Redesigning a nanobody against an eL8-family ribosomal protein

The target is a ribosomal protein eL8/eL30/eS12/Gadd45 domain-containing protein from the TACK group.

Target sequence: MSVVKKIEDVLPVISRTGKIVFGRNNVLWALKYEPNKIKLILLSKNTPPGLEEEISKILSRKELPIKVLKSRKSNLELGSLCRRPHSVSVVAIYDFGSAPLDEEVLNV

Starting nanobody, numbered sequentially along its chain: QVQLVESGGGLVQAGGSLRLSCAVSGRIILQNVFGWFRQAPGKEREFVATIENLDGNTLYADSVKGRFTISRDTAKNMVFLQMNSLKIEDTALYYCAVARLFLYDVEDPEEGFKYWGQGTQVTVSS

Folding the sequences together gives this model.
């Protein structure tokens, strides 16, 4: 099972027991002002190219060693996994909470 | 934005070795993933190997595992594919490619690779 799939499977648990930031404005803000709290960024399958470019610029300019994964889930599906009633194109994970992930999965 | 030039292809006898090089230029970020792909005549392009810029983590197609090694020279912005124990079925046009922000599993490894080189021909003879 791929690392992306394992994270998708437990994303509801992460959102409930851990800490996530989601949405364009919130994730860009997090990258700008508290990037050291971000452990992982997950993009929806259909993330707008402009958002991908903005994230890429910040990561490059600040030389941030943050892993970025692209989900095979649409923004609607990703929103559902985050237990939100709206689409989510991007998620920043701060804390995995009680999610059943091992260190091998997190070292992608 | 990223340009890739492969080299090192050629004719080699089965059981032999060959090292492919890929010169990478343009804007490179820690989140890039570098890959080698190949396409034999009349076949679809297939995944060979990837290496993550950030951690150096590698992934190999089952058909080349144990025989091929992907590596990088970060100072020179080079990506290499060391090919040992070559077989006739390894004959193909080999492409270097870059994915900008993404890590993908092997089920559709070409997805997300947006920048591609022209390819270098590897021909394995008996």
């Amino acid at each position: 099972m791929s690392v992306v799939k394992k994270i998708e499977d437990v994303l509801p648990v992460i959102s409930r027991t851990g800490k996530i930031v989601f949405g364009r404005n919130n994730v860009l803000w997090a990258l700008k002002y508290e990037p050291n709290k971000i452990k992982l960024i997950l993009l929806s399958k259909n993330t707008p190219p402009g958002l991908e470019e903005e994230i890429s610029k910040i990561l490059s300019r600040k030389e941030l060693p943050i892993k970025v994964l692209k989900s095979r889930k649409s923004n609607l599906e990703l929103g559902s996994l985050c237990r939100r009633p709206h689409s989510v194109s991007v998620v920043a994970i701060y804390d995995f909470g009680s999610a059943p992930l091992d260190e091998e999965v997190l070292n992608v | 934005q990223v340009q890739l030039v492969e080299s090192g292809g050629g004719l080699v006898q089965a059981g032999g070795s060959l090292r492919l090089s890929c010169a990478v230029s343009g804007r490179i970020i820690l989140q890039n993933v570098f890959g080698w792909f190949r396409q034999a005549p009349g076949k679809e392009r297939e995944f060979v190997a990837t290496i993550e810029n950030l951690d150096g983590n590698t992934l190999y197609a089952d058909s080349v595992k144990g025989r091929f090694t992907i590596s990088r020279d970060t100072a020179k912005n080079m990506v290499f594919l060391q090919m040992n124990s070559l077989k006739i079925e390894d004959t193909a046009l080999y492409y270097c490619a870059v994915a900008r922000l993404f890590l993908y599993d092997v089920e559709d490894p070409e997805e997300g690779f947006k920048y591609w080189g022209q390819g270098t021909q590897v021909t394995v003879s008996s």

All structures and binding outcomes here are computed predictions, untested by experiment.

Design 1. What Asp55→Tyr in the binder's CDR2 does, basically, is boost predicted binding. The starting nanobody has no reliable placement on the target. Now Tyr55 hydrogen-bonds to the backbone of target Pro65 and rests against Lys67 and Val108, plausibly because its ring offers a nonpolar surface that aspartate lacks. This becomes the working design.

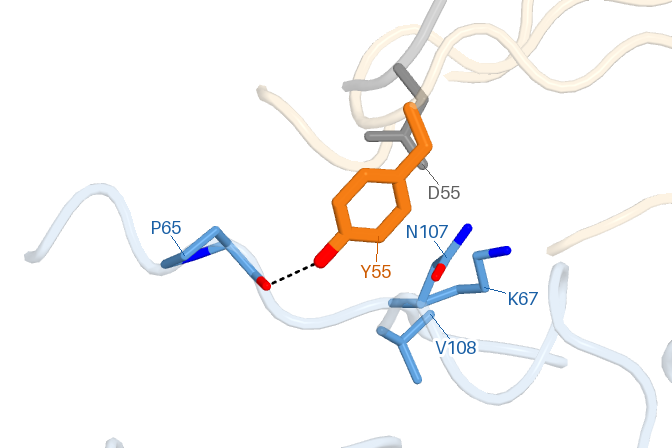
Asp55→Tyr, with the old side chain gray, the new one orange, and target Pro65, Lys67 and Val108 blue. These views use one predicted model apiece and draw its polar contacts as dashes; only those that persist from model to model count as bonds in the text.

Design 2. The CDR3 replacements Leu101→Phe and Phe102→Gly raise predicted affinity. Leu101 touches target Glu52 and Val68, while Phe101 also reaches Leu43 and Ser56. Position 102 trades packing on target Leu69 for backbone hydrogen bonds with Val68 and Lys70, along a strand. Binder Gln31 also gains contact with target Val68, and binder Arg100 a salt bridge to target Glu52. Neither replacement can be credited alone, and both are kept.

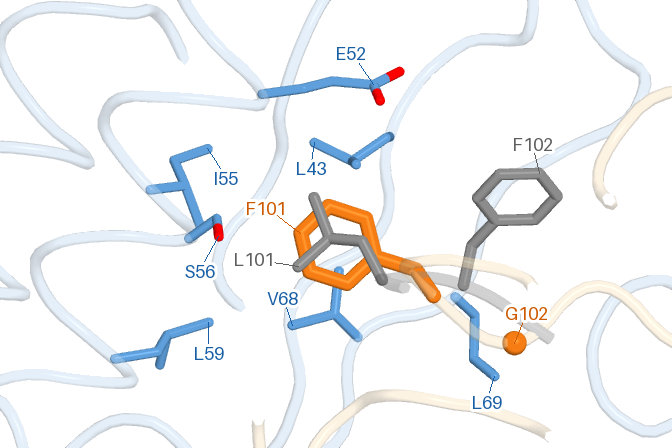
Leu101→Phe and Phe102→Gly beside target Leu43, Glu52, Ser56, Val68 and Leu69.

Design 3. Following Leu54→Met in CDR2, the binder is predicted to bind more weakly. Either side chain lies against target Pro65, but the neighboring binder Tyr55 loses contact with target Lys67, which may explain the cost. Leu54 stays.

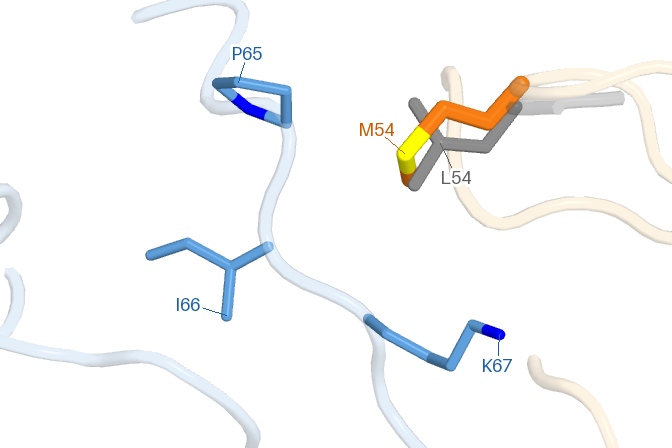
Leu54→Met beside target Pro65, Ile66 and Lys67.

Design 4. What Gly102→Asp does is sharply reduce predicted binding. Glycine pairs with the backbone of target Val68 and Lys70, whereas the aspartate variant has no dependable binding position. A charged side chain probably fits poorly so close to this largely nonpolar stretch. Gly102 stays.

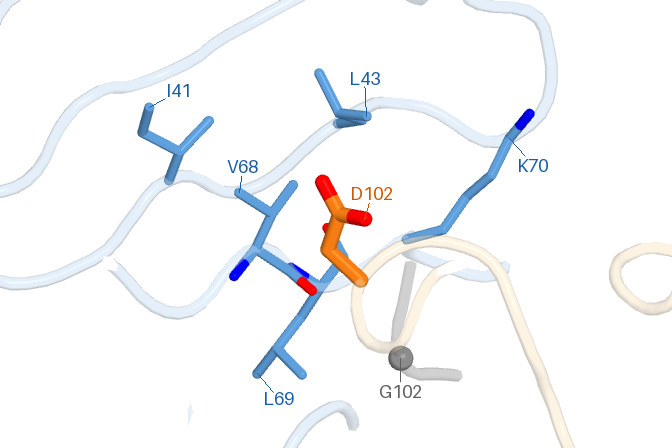
Gly102→Asp, overlaid on the earlier pose, with target Val68, Leu69 and Lys70.

Design 5. The CDR3 replacement Arg100→Tyr severely compromises predicted affinity. Arginine forms salt bridges with Glu52 and Glu53 on the target helix, while tyrosine only grazes Glu53. This acidic patch appears to favor a positive charge, and the working design keeps Arg100.

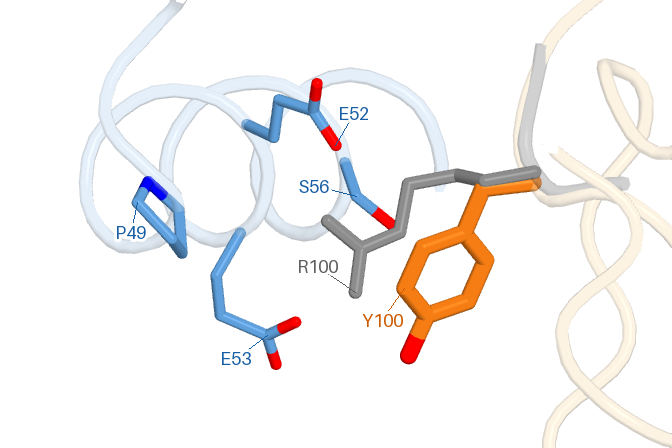
Arg100→Tyr near target Pro49, Glu52, Glu53 and Ser56.

Design 6. Following Gln31→Asn in CDR1 and Ala99→Ser in CDR3, modelled binding is weaker. Gln31 lies against target Leu59 and Val68 and hydrogen-bonds to the backbone of Leu64 and Ile66. Asparagine, one carbon shorter, keeps only the Ile66 bond. Position 99 makes no lasting target contact either way, so lost reach is the likelier cause, though the serine may contribute. Neither is kept.

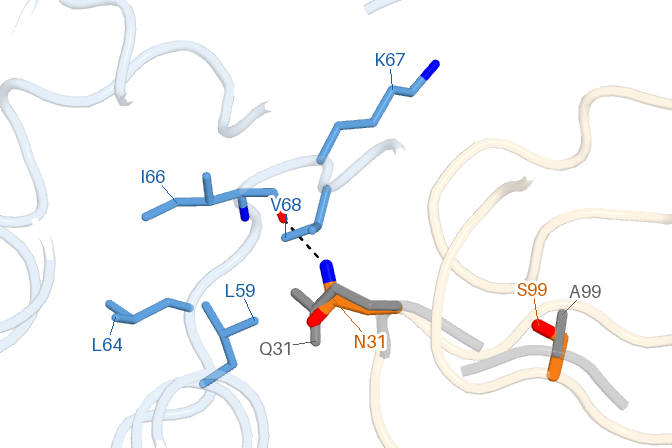
Gln31→Asn and Ala99→Ser, with target Leu59, Leu64, Ile66 and Val68.

Design 7. Together, Tyr55→Phe in CDR2 and Glu107→Trp in CDR3 greatly reduce predicted binding. No convincing complex emerges. The first removes the hydroxyl that bonds to the backbone of target Pro65, and the second removes the charge that pairs with target Arg72. Either loss could matter, and both replacements are dropped.

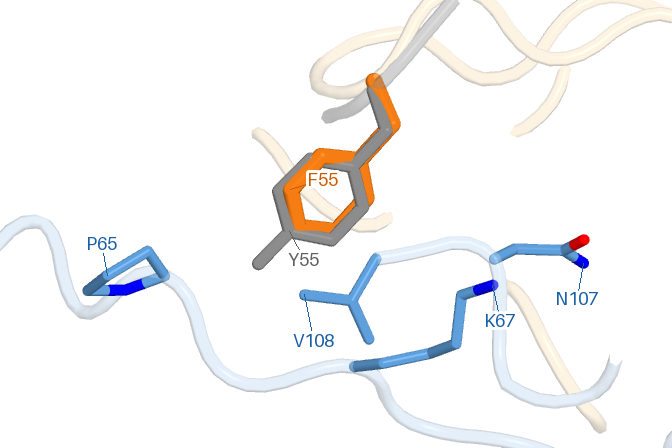
Tyr55→Phe, overlaid on the earlier pose, with target Pro65, Lys67 and Val108.

Design 8. The Phe101→Ile replacement compromises predicted affinity. Isoleucine still touches target Glu52 and Val68 but misses Leu43 and Ser56. The binder also loses the salt bridge from Arg100 to target Glu52 and the hydrogen bond from Gly102 to target Lys70. The ring seems to help seat its neighbors, and Phe101 stays.

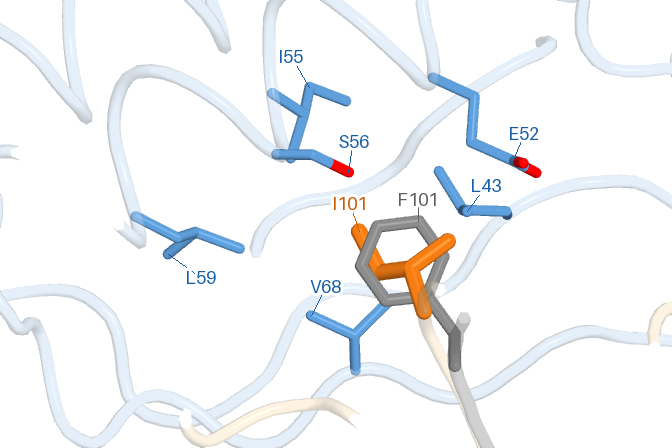
Phe101→Ile among target Leu43, Glu52, Ser56 and Val68.

Design 9. After the binder replacements Arg27→Ala, Glu52→Ile, Phe101→Tyr and Leu103→Met, spanning all three CDRs, expected binding is far weaker. The variant cannot be placed reliably. Beforehand, Arg27 only brushes target Ser60, as Leu103 does target Val4 and Lys70. Likelier causes are removing the salt bridge from binder Glu52 to target Lys67 and bringing a hydroxyl near target Leu43 and Val68, but the effects cannot be separated. All four are discarded.

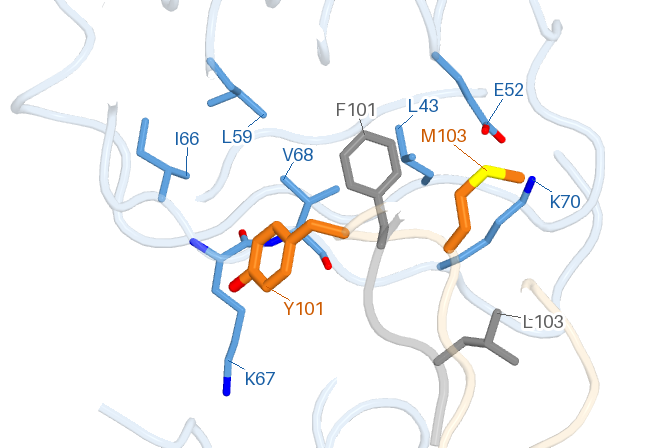
Phe101→Tyr and Leu103→Met, overlaid on the earlier pose, with target Leu43, Val68 and Lys70.

Design 10. What Leu54→Tyr and Gly102→Arg do, basically, is cut predicted binding steeply. Position 54 still meets target Pro65, but Arg102 merely skims target Val68, Leu69 and Lys70, without glycine's backbone bonds. Binder Leu30, Phe101 and Tyr104 gain packing on target Pro65, Leu59 and Leu69, respectively, which apparently cannot make up for the lost pairing. The working design is unchanged.

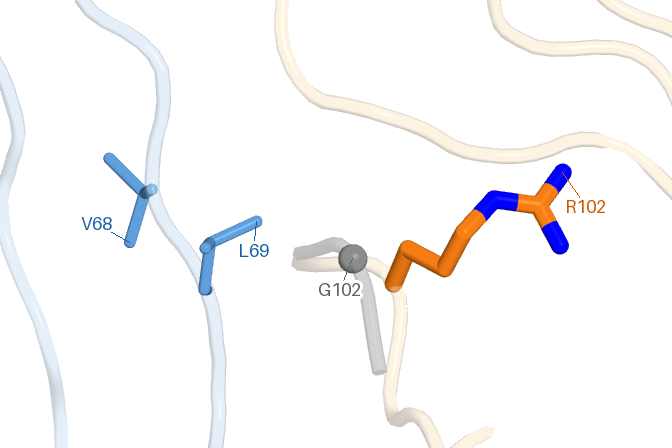
Gly102→Arg beside target Val68 and Leu69.

Design 11. The replacements Tyr55→Asp and Phe101→Ile badly compromise predicted affinity. The binder gives up one ring against target Lys67 and Val108 and another against Leu43 and Val68, and no longer settles convincingly. Isoleucine alone costs less in design 8, suggesting that Asp55 adds to the damage. Neither is carried forward.

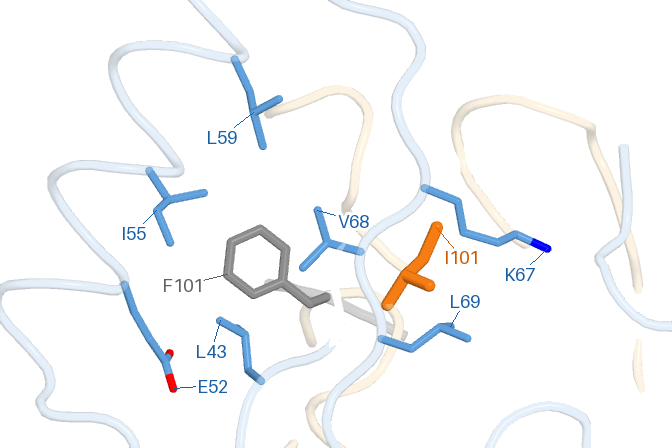
Phe101→Ile, overlaid on the earlier pose, with target Leu43, Glu52, Leu59 and Val68.

Design 12. Following Leu103→Pro, Tyr104→Val, Asp105→Tyr and Val106→Pro in CDR3, the binder is predicted to bind more strongly. Pro103 nestles against target Val4 and Leu69, where leucine makes only glancing contacts. Tyr105 exchanges aspartate's salt bridge with target Arg72 for packing on that residue and a hydrogen bond to the Lys70 backbone. Position 104 loses its faint contact with target Ser2 and Val4, and position 106 has no steady partner before or after. Elsewhere, binder Arg27 and Leu30 gain contact with target Lys57 and Pro65, while binder Tyr55 and Gly102 lose their hydrogen bonds to target Pro65 and Val68. The prolines may stiffen the loop favorably, but the gain belongs to the set, and all four enter the working design.

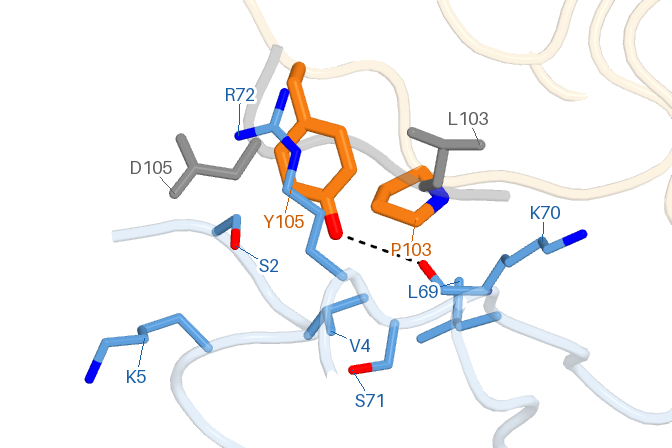
Asp105→Tyr and Leu103→Pro, with target Val4, Leu69, Lys70 and Arg72.

Design 13. The effect of Ile29→Thr in CDR1 and Tyr105→Asp in CDR3 is a large fall in predicted binding. Position 29 touches target Ser60 either way. Asp105 forms a salt bridge with target Arg72 but lacks tyrosine's bond to the Lys70 backbone, and binder Glu111 loses its own bridge to that arginine. The acids may compete for one partner. Both replacements are set aside.

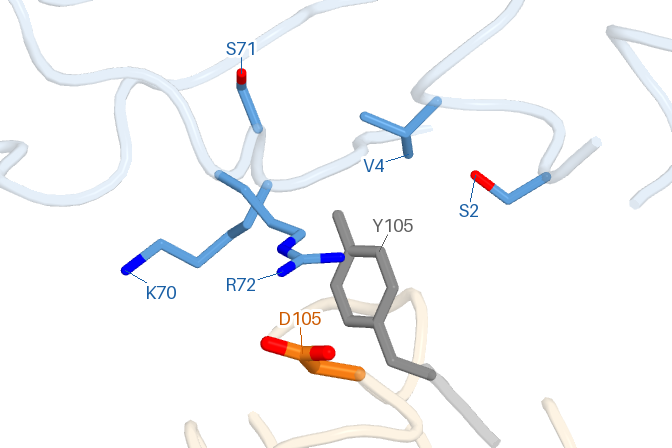
Tyr105→Asp near target Lys70, Ser71 and Arg72.

Design 14. The CDR2 replacements Leu54→Met and Tyr55→Ser boost predicted affinity. Met54 retains the contact with target Pro65, while Ser55 gives up tyrosine's packing on target Lys67 and Val108 and finds no steady partner. These local contacts do not explain the gain, and Met54 alone is unfavorable in the earlier setting of design 3. The binder may shift toward the target helix, since its Arg27 now lies against target Ser56 and Ser60, and its Ile29 against Ser56. Both replacements are kept.

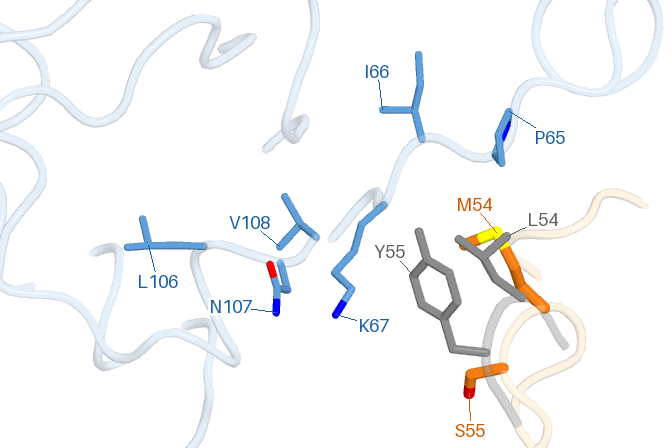
Leu54→Met and Tyr55→Ser, with target Pro65, Lys67 and Val108.

Design 15. Following Met54→Leu, Phe101→Leu, Gly102→Asp and Tyr105→Val, predicted binding is much weaker. In the working design, these positions meet target Pro65, the patch around Leu43, the Lys70 backbone and Arg72, respectively. The variant has no trustworthy placement. Asp102 could be enough, as in design 4, though losing both rings may contribute. None is kept.

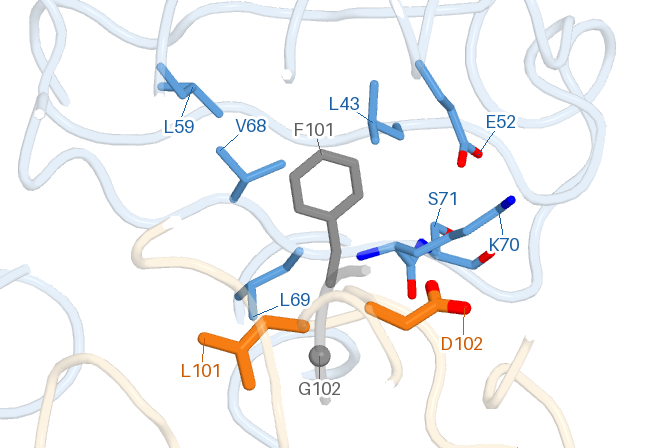
Phe101→Leu and Gly102→Asp, overlaid on the earlier pose, with target Leu43, Val68 and Lys70.

Design 16. The Phe101→Arg replacement severely compromises modelled affinity. Phenylalanine now sits among target Leu43, Glu52, Leu59 and Val68, whereas arginine yields no reliable complex. Despite the nearby glutamate, burying a charge in this mostly hydrophobic site is probably too costly. Phe101 stays.

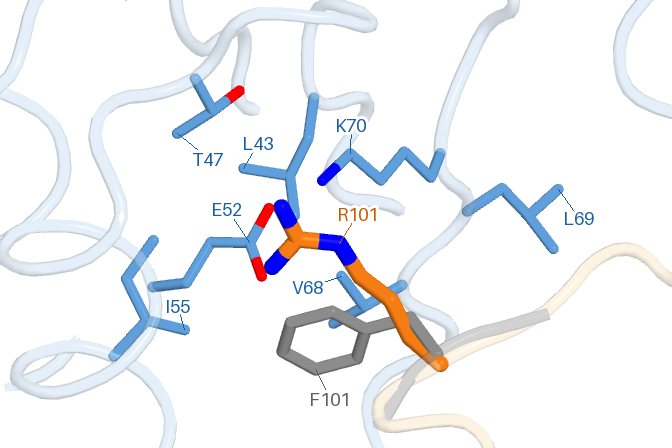
Phe101→Arg, overlaid on the earlier pose, with target Leu43, Glu52 and Val68.

Design 17. What Tyr105→Asp does on its own is reduce predicted binding. Aspartate keeps contact with target Arg72 and adds a salt bridge, but binder Glu107 and Glu111 both lose theirs, again suggesting competition. The drop is milder than in design 13, hinting that Thr29 also hurts there, although the backgrounds differ. Tyr105 stays.

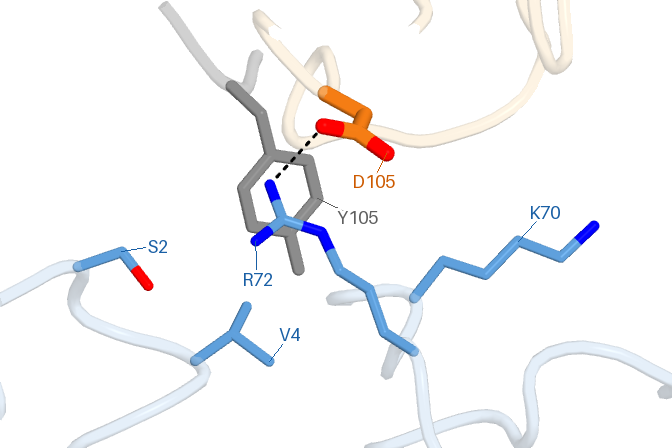
Tyr105→Asp beside target Val4, Lys70 and Arg72.

Design 14 is the best overall, with a confidently modelled interface and far better predicted binding than the start. It carries Leu54→Met, Asp55→Ser, Leu101→Phe, Phe102→Gly, Leu103→Pro, Tyr104→Val, Asp105→Tyr and Val106→Pro.

Final sequence: QVQLVESGGGLVQAGGSLRLSCAVSGRIILQNVFGWFRQAPGKEREFVATIENMSGNTLYADSVKGRFTISRDTAKNMVFLQMNSLKIEDTALYYCAVARFGPVYPEDPEEGFKYWGQGTQVTVSS

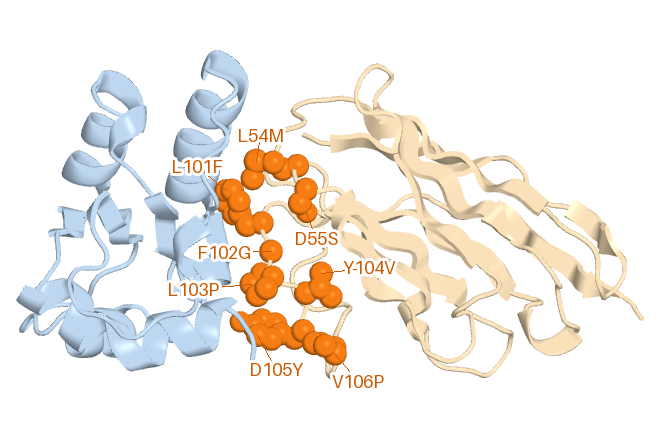
The final complex, with the target pale blue, the binder pale orange, and side chains that differ from the start as orange spheres.

Against this target, the predictions favor an interface led by CDR3. Binder Phe101 fills the hydrophobic patch of target Leu43, Leu59 and Val68, flanked by a positive Arg100 for target Glu52 and by Gly102 for backbone pairing with target Lys70. Binder Pro103 covers target Val4 and Leu69, while an aromatic Tyr105 lies against target Arg72 and leaves the salt bridges to binder Glu107 and Glu111. In CDR1, they favor Gln31 for its reach to the target backbone, with Arg27 and Ile29 along the target helix. In CDR2, a nonpolar residue at 54 covers target Pro65, and the ring at 55 is helpful early but dispensable later.

The predictions disfavor a charge at binder position 101 or 102, a smaller aliphatic residue at 101, losing the positive charge at 100, and returning an acid to 105 in the remodelled loop.